Designing a minibinder for DNA polymerase III subunit beta

The surface covered by this binder was a mixed one: a helical stretch bearing both hydrophobic and charged side chains, bordered by strands and loops. It belonged to DNA polymerase III subunit beta from Chromatiaceae, and the sequence used may represent just one domain.

Target sequence: MGAAMTPDSLTLDAARRFLDTVASLYPFRQAWLFGSRARGDARPDSDLDIALLLKGPRGAFIPAKLALDDLAYDVLLETGIHIQPLPLWQDDWDLPETFPNPALIAAIRREGVPL

Starting binder, 86 residues: MKRKKFNYIVKLGDEAFRLEGDGPDPGEPFEVLIWLLGEDNPDEEKVYRFRALSERQVISIVKRIAEEMGYDADDVTVELLEVLEE

Predicted complex (target, then binder):
Amino acid sequence: MGAAMTPDSLTLDAARRFLDTVASLYPFRQAWLFGSRARGDARPDSDLDIALLLKGPRGAFIPAKLALDDLAYDVLLETGIHIQPLPLWQDDWDLPETFPNPALIAAIRREGVPL
Amino acid sequence: MKRKKFNYIVKLGDEAFRLEGDGPDPGEPFEVLIWLLGEDNPDEEKVYRFRALSERQVISIVKRIAEEMGYDADDVTVELLEVLEE
Repeated sequence: MGAAMTPDSLTLDAARRFLDTVASLYPFRQAWLFGSRARGDARPDSDLDIALLLKGPRGAFIPAKLALDDLAYDVLLETGIHIQPLPLWQDDWDLPETFPNPALIAAIRREGVPL
Repeated sequence: MKRKKFNYIVKLGDEAFRLEGDGPDPGEPFEVLIWLLGEDNPDEEKVYRFRALSERQVISIVKRIAEEMGYDADDVTVELLEVLEE
């Protein structure tokens, strides 16, 4: 038990499965749990929000988001946990005002749990 | 075997989008066609594909995309318009 805010074992298993699959296809620099599960106020049916800081130059957001959702689908089938990935690139992280919803970046900086 | 087409309207504030799904079974790809209503640019249509197990999953994904685009997810509504068999 290394973190002050530790998700339950089912949540951690789902996150690990997802990140292992993503890493082989979409190399990332860092991942965070964010949202209600990071704050500790999740309901049993809350999504598992995971932000991914992808390596490389900025790609097209919607295609990347949907590709990650397709990978999360396999985890949903295996675990029953619905993962909601958020792809980010370094510029989104460094210059959040250029991201369509800067509040998401701010929330991850404030509340994100490193995975 | 006949395939079913599912059409949804998604409202984001004053804007609306059409979504189309295609398939007889859960887990087959939906094609998501995203338009801003009021825009007259058919060549700007995006056809995006993802797999979904249920209407609930489609709604959840659409709400997250809306939030990432800067809309309030609480303002998102999704209505089934029609089911067509082909």

All structures and binding effects described here were predicted by computer, and none was measured in an experiment.

The starting binder met the target with its fourth strand and first helix. The strand and the loop after it ran along the target's helical residues from Ile62 to Leu77, while the binder's helix reached the target's Asp49, Phe61, Lys65, Gln84, Leu86 and Asn101. Each round mutated the reference, meaning the best binder so far, and was judged against it. The starting design was the first reference.

Round 1. Ile65Val and Val78Phe together were expected to leave affinity essentially unchanged. In the binder's helix, Ile65 had rested against the target's Lys65 and Leu66, and the shorter valine kept only Lys65. Binder position 78 made no lasting contact either way, while binder Pro29 gained one with the target's Tyr73. Neither mutation was kept.

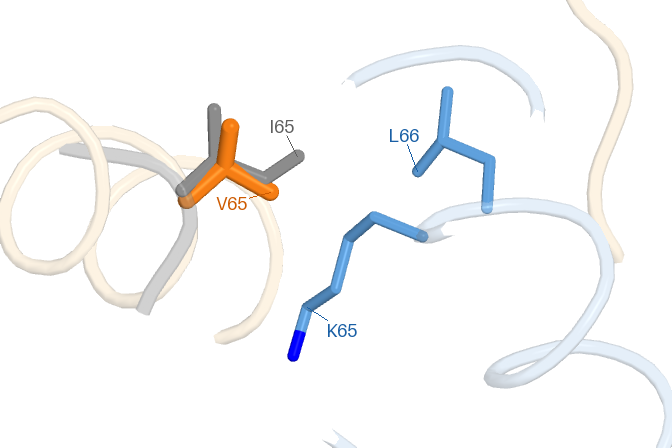
Ile65Val beside the target's Lys65 and Leu66, with the old side chain gray, the new one orange and target residues blue. Here and below, any dashes link polar atoms that lie close in one sampled model; a bond that most other predictions lack is treated as absent in the text.

Round 2. Tyr48Ser was expected to enhance affinity, and it became the reference. On the binder's fourth strand, tyrosine had lain across the target's Ile62, Pro63 and Leu66, whereas serine only grazed the last two. Lost contact does not readily explain a gain, but the bulky ring may have kept the strand from settling against the target's helix.

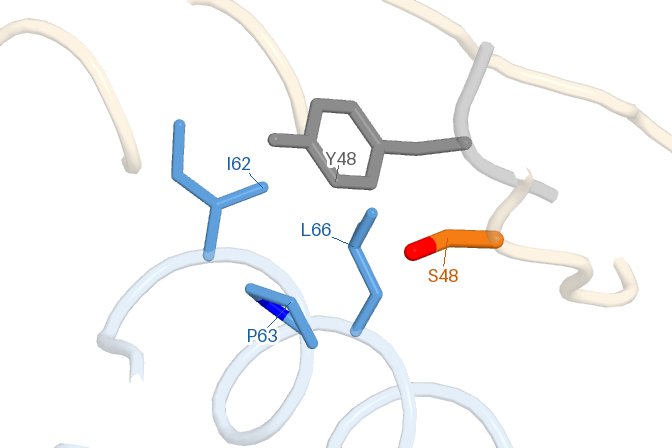
Tyr48Ser with the target's Ile62, Pro63 and Leu66.

Round 3. Combining Ser48Glu with Arg64Phe was expected to hurt badly, and the binder could no longer be placed reliably. Arg64, in the binder's helix, had formed salt bridges with the target's Asp47 and Asp49, which phenylalanine cannot do. Glutamate at binder position 48 also brought charge to a hydrophobic patch. Either could have been responsible, and both were dropped.

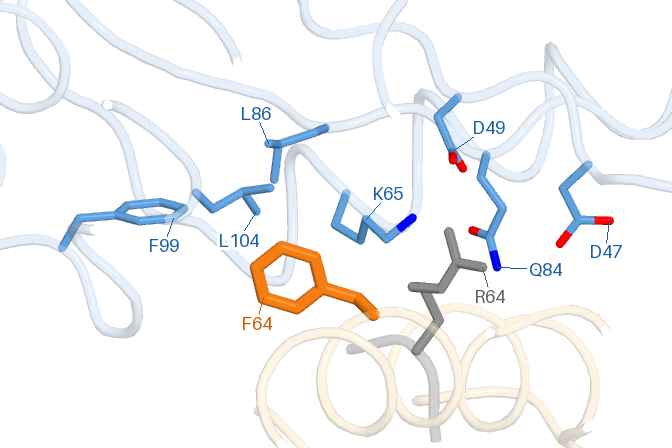
Arg64Phe among target residues including Asp47, Asp49 and Gln84.

Round 4. Phe50Leu alone was expected to reduce affinity sharply. Phe50, on the binder's fourth strand, had leaned on the target's Leu66, and with leucine no dependable binding arrangement emerged. Both side chains are hydrophobic, so the ring's flat shape probably mattered, whether for meeting the target or for supporting the binder's fold. Phenylalanine stayed.

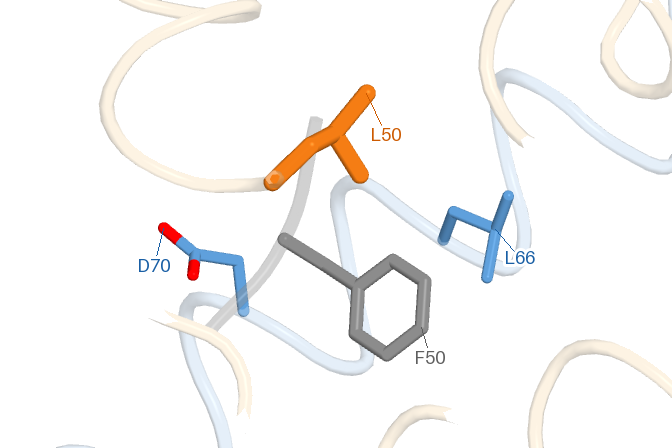
Phe50Leu laid onto the earlier design's pose, with the target's Leu66 and Asp70.

Round 5. A large loss of affinity was expected from Arg51Val, which left the binder's position uncertain. From the same strand, Arg51 had made salt bridges to the target's Asp70 and Asp74, hydrogen-bonded with Asp70 and lain against Tyr73. Valine has neither the reach nor the charge for this acidic patch, which likely explained the result. Arginine was retained.

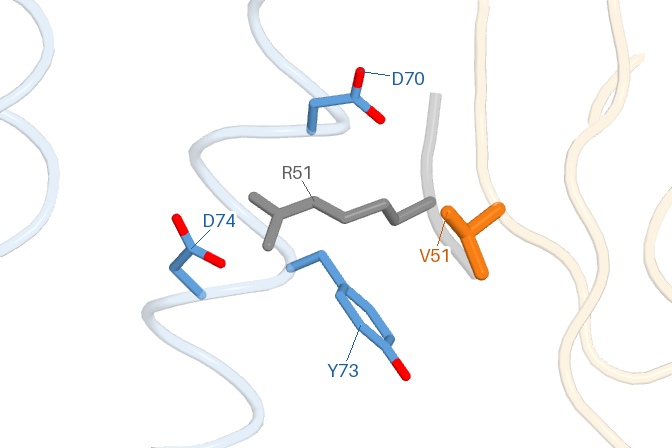
Arg51Val with the target's Asp70, Tyr73 and Asp74.

Round 6. Ser60Gly and Arg64Tyr, both in the binder's helix, were expected to hurt severely. Ser60 had only brushed the target's Gln84, while Arg64 had paired with its Asp47 and Asp49. The variant gave no trustworthy complex and was discarded. Tyrosine removed the positive charge and glycine tends to loosen helices, so both were plausible causes.

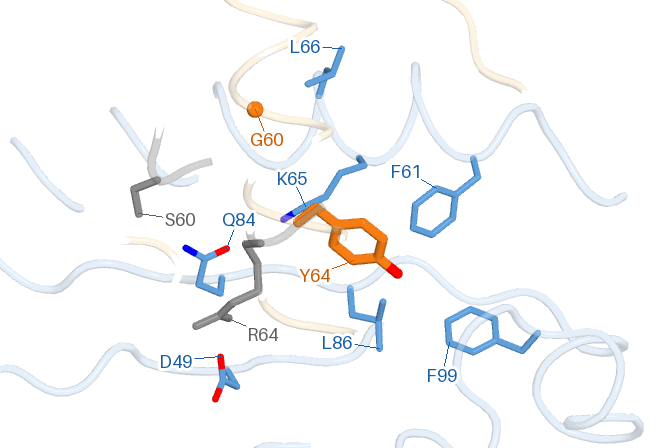
Arg64Tyr and Ser60Gly near target residues including Asp49, Lys65 and Gln84.

Round 7. With Ala52Phe and Ile61Asn, affinity was expected to fall. At binder position 52, phenylalanine touched the target's Tyr73 as faintly as alanine had. In the binder's helix, Asn61 traded light contact with the target's Leu66 and Asp69 for a hydrogen bond to Asp69, and binder Ile34 gained contact with Leu66. The new bond may not have repaid the cost of burying a polar group, though the mutations could not be separated. Both were rejected.

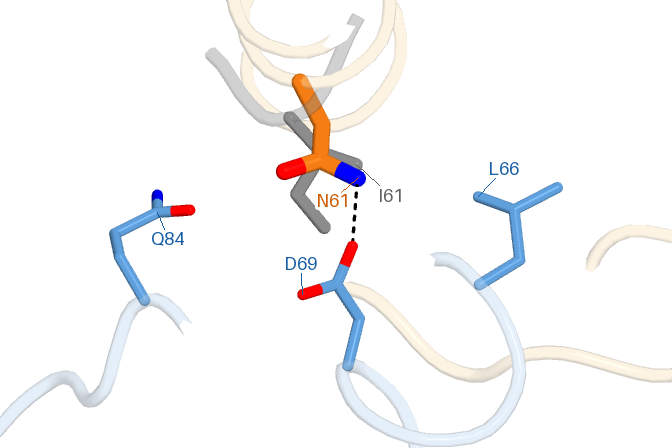
Ile61Asn with the target's Leu66, Asp69 and Gln84.

Round 8. Ile34Leu paired with Ile65Val was expected to reduce affinity greatly, and neither was adopted. Ile34, on the binder's third strand, had just reached the target's Leu66, which binder Ile65 also contacted. The variant had no reliable placement. Since Val65 had been tolerated in round 1, suspicion fell on Leu34, or on disturbing two neighbors of that target leucine at once.

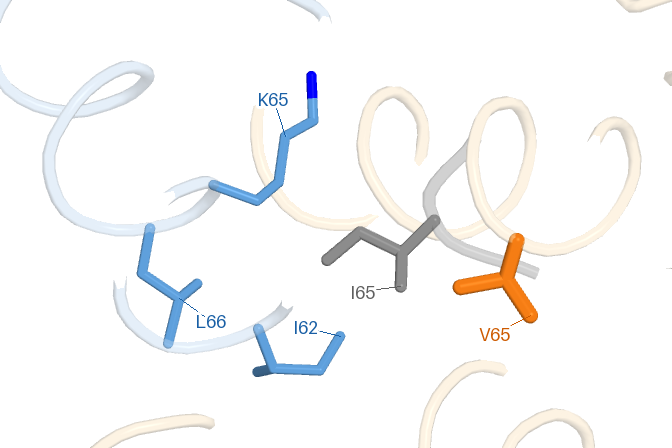
Ile65Val with the target's Ile62, Lys65 and Leu66.

Round 9. Gln57Val with Arg64His was expected to hurt considerably, and the prediction settled on no convincing complex. Gln57, in the binder's helix, had skimmed the target's Tyr73, Leu76 and His82. Histidine is shorter than arginine and mostly neutral, so it probably could not sustain the salt bridges to the target's Asp47 and Asp49, although the valine may have contributed. The reference stood.

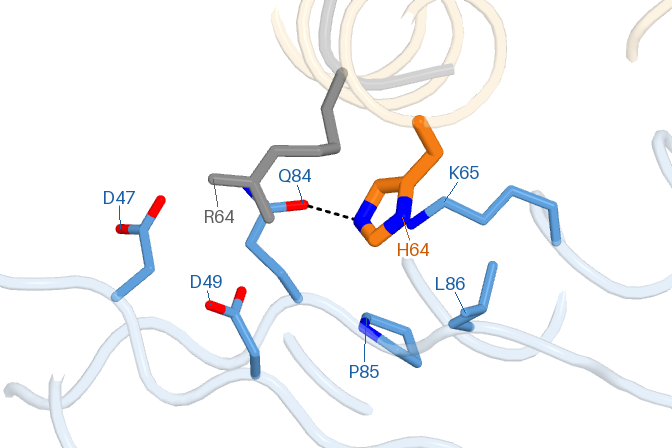
Arg64His near target residues including Asp47, Asp49 and Gln84.

Round 10. Phe17Tyr and Phe50Ala were together expected to reduce affinity, and were set aside. Binder Ala50 only grazed the target's Leu66 and Asp70, where phenylalanine had sat firmly on Leu66. Meanwhile binder Tyr17 and Ile65 picked up the target's Ile62, and binder Ile34 met Leu66. These gains may have cushioned the loss, which was milder than with leucine in round 4.

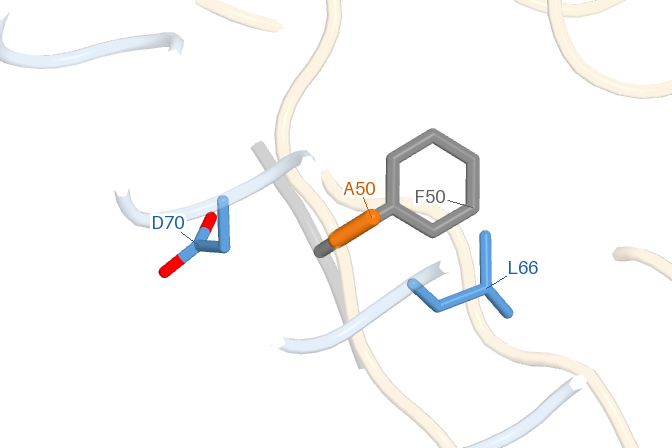
Phe50Ala with the target's Leu66 and Asp70.

Round 11. Glu68Lys was expected to hurt. In the binder's helix, Glu68 had formed a salt bridge with the target's Lys65 and nestled against its Phe61, Leu86 and Leu104. Lysine kept only Phe61 and turned toward the target's Phe99 and Pro100, perhaps repelled by Lys65. Binder Ile65 and Met69 also lost contact with the target's Leu66 and Ile62, respectively. The mutation was not kept.

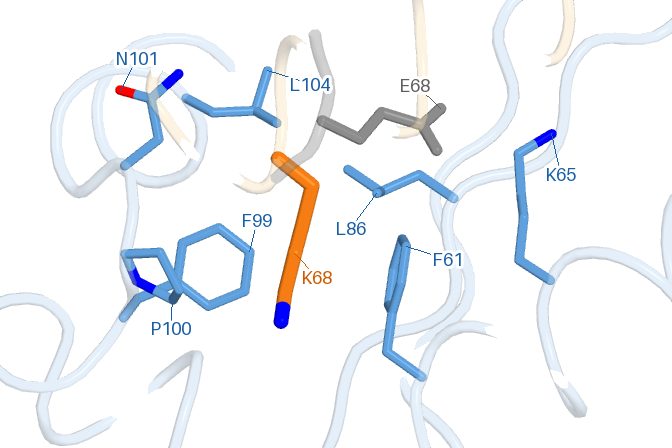
Glu68Lys among target residues including Phe61, Lys65, Phe99 and Pro100.

Round 12. Pro29Val was expected to weaken binding markedly, so proline remained. This binder loop residue had rested on the target's Tyr73, and with valine the binder's location became doubtful. Proline both sits well against aromatic rings and stiffens loops, and losing either property could have mattered.

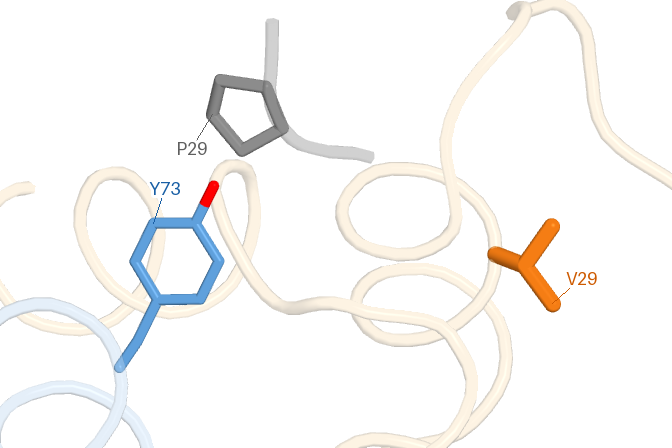
Pro29Val laid onto the earlier design's pose, beside the target's Tyr73.

Round 13. Arg64Lys and Glu86Gln were expected to help, and this variant became the reference. Binder Lys64 kept the salt bridge to the target's Asp49 and the contact with Gln84, but gave up Asp47. Binder Phe50 gained the target's Asp70, and binder Ile65 its Ile62. Position 86, at the binder's end, had no stable contact before or after. Lysine may have allowed a closer fit, but removing a distant negative charge could also have counted.

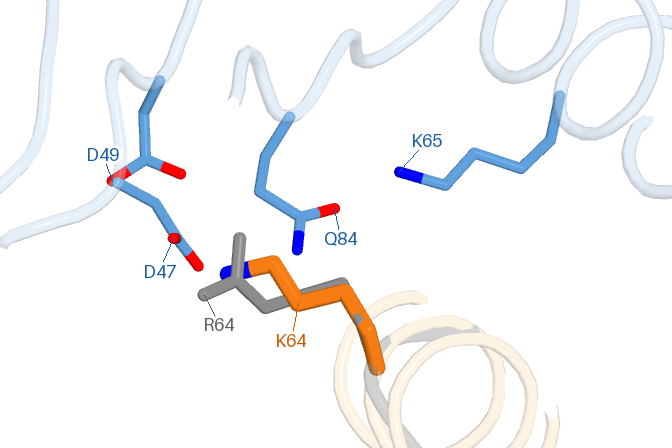
Arg64Lys with the target's Asp47, Asp49, Lys65 and Gln84.

Round 14. The pair Lys46Glu and Glu68Gln was expected to reduce affinity and went no further. Binder Gln68 lost the salt bridge and contact with the target's Lys65, but hydrogen-bonded to the backbone of its Pro85. Binder Gln57 also gained a hydrogen bond to the target's His82. Binder loop position 46 stayed off the interface, though its new negative charge might have been unfavorable near an aspartate-rich surface. The contacts did not settle the cause.

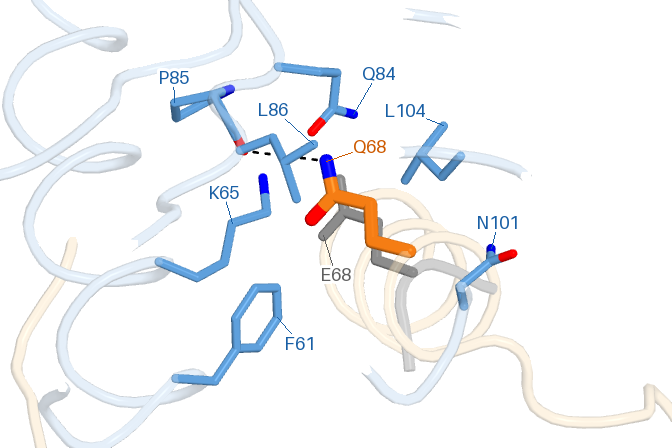
Glu68Gln among target residues including Lys65, Pro85 and Leu86.

Round 15. Ser48Tyr with Arg49Pro was expected to hurt greatly. Binder Tyr48 again covered the target's Ile62, Pro63 and Leu66, but binder Phe17 lost Ile62, and binder Phe50 lost the target's Asp70. Proline gave up the faint contact that binder Arg49 had made with Asp70 and, lacking a backbone NH, may have distorted the strand. Crowding by tyrosine was another possibility. Both were dropped.

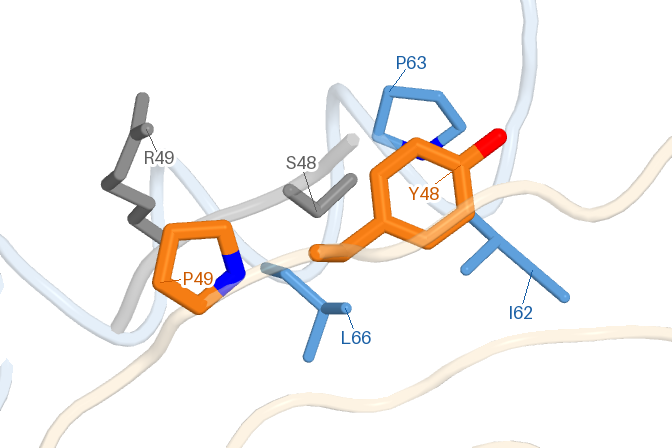
Ser48Tyr and Arg49Pro with the target's Ile62, Pro63 and Leu66.

Round 16. Glu68Gln and Met69Leu were expected to enhance affinity, and both entered the reference. Binder Gln68 gave up the salt bridge but stayed against the target's Phe61, Lys65, Leu86 and Leu104. It also hydrogen-bonded to the backbone of the target's Pro85 and, through its own backbone, to Asn101. Binder Leu69 kept the target's Phe61 and Ile62 and added Pro100. A neutral amide plausibly suited this largely hydrophobic pocket, but given round 14, glutamine could not take the credit alone.

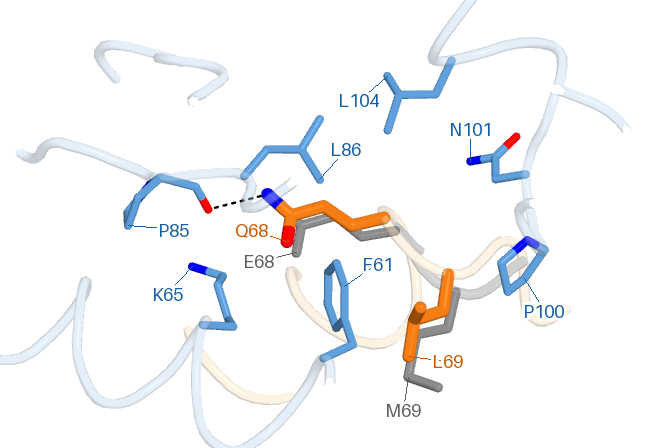
Glu68Gln and Met69Leu among target residues including Phe61, Pro85, Pro100 and Asn101.

Round 17. A steep drop in affinity was expected for Ala52His with Lys64Met, which yielded no dependable complex. Binder Ala52 had only brushed the target's Tyr73, while binder Lys64 had paired with its Asp49. Methionine resembles lysine in length but has no charge, pointing again to the salt bridge, although the bulkier histidine could have shared the blame. Neither was kept.

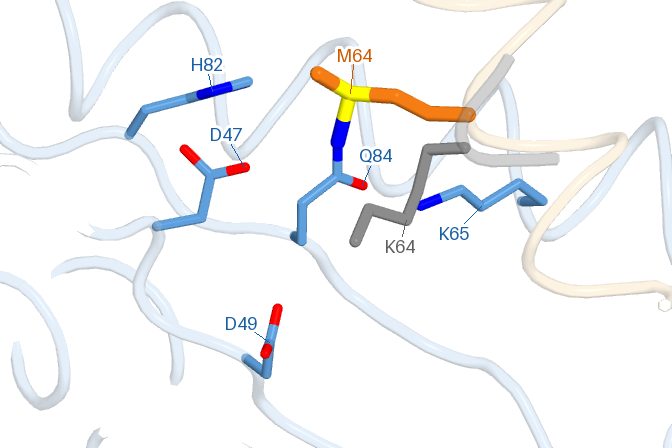
Lys64Met near target residues including Asp47, Asp49 and Gln84.

Round 18. Ser48Tyr and Tyr71Ile were expected to reduce affinity substantially. Binder Tyr48 met the target's Pro63 in place of the Leu66 that serine had touched. Binder Ile65 lost Leu66 as well, and binder Gln68 lost the target's Lys65. Binder loop position 71 made no regular contact in either form. The pattern fitted a ring pushing the binder out of place, though an indirect effect of Ile71 remained possible. The reference was unchanged.

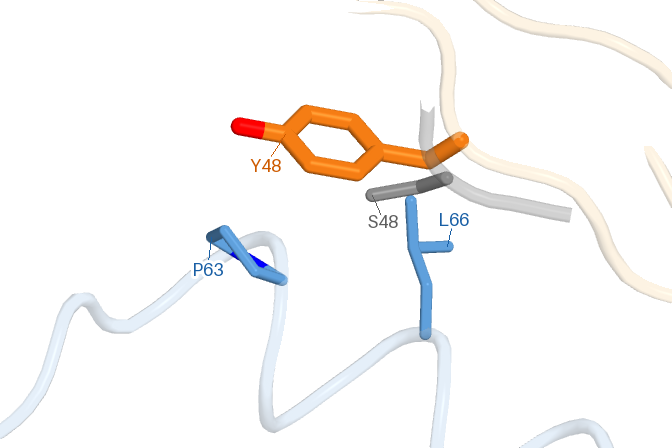
Ser48Tyr with the target's Pro63 and Leu66.

Round 19. Ile61Thr with Val62Met, both in the binder's helix, was expected to hurt badly. Ile61 had lain against the target's Asp69, whereas threonine only skimmed Asp69 and Leu66. Binder Met62 just reached that leucine, which valine had not. Binder Ser48, Leu53 and Gln68 lost the target's Leu66, Leu76 and Leu104, respectively, suggesting a shift across the whole interface. Both mutations were rejected.

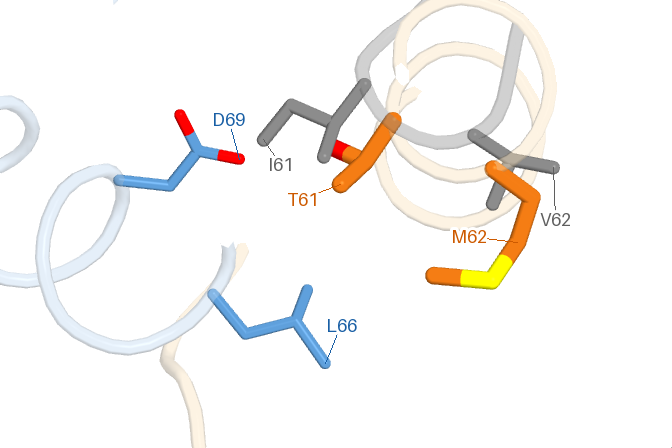
Ile61Thr and Val62Met with the target's Leu66 and Asp69.

The best design overall came from round 16 and carried Tyr48Ser, Arg64Lys, Glu68Gln, Met69Leu and Glu86Gln. It was expected to bind far better than the starting design, and its interface was predicted with confidence.

Final binder: MKRKKFNYIVKLGDEAFRLEGDGPDPGEPFEVLIWLLGEDNPDEEKVSRFRALSERQVISIVKKIAEQLGYDADDVTVELLEVLEQ

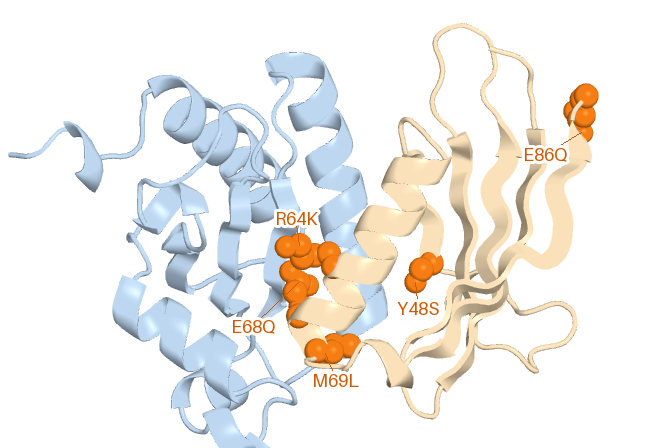
The final complex, with the target pale blue, the binder pale orange and side chains that differ from the start as orange spheres.

The predictions favored positive charge opposite the target's acidic patches: arginine at binder position 51 for Asp70 and Asp74, and lysine or arginine at 64 for Asp49. Every variant without one of these charges fared much worse, although those at 64 all carried a second mutation.

Around the target's Ile62 and Leu66, they favored phenylalanine at binder position 50, supported by Phe17 and Ile65, with a small serine at 48. Binder Pro29 and Leu53 covered the target's Tyr73, and binder Ile61 lay against its Asp69. For the pocket formed by the target's Phe61, Leu86, Pro100 and Leu104, the preferred combination was binder Gln68, able to hydrogen-bond to the target's backbone, beside a hydrophobic Leu69.

The predictions argued against tyrosine at binder position 48, lysine at 68, and replacing Pro29, Phe50 or Arg51. With less certainty, since they came only in pairs, they also disfavored polar residues at 61, rings at 52 and proline at 49.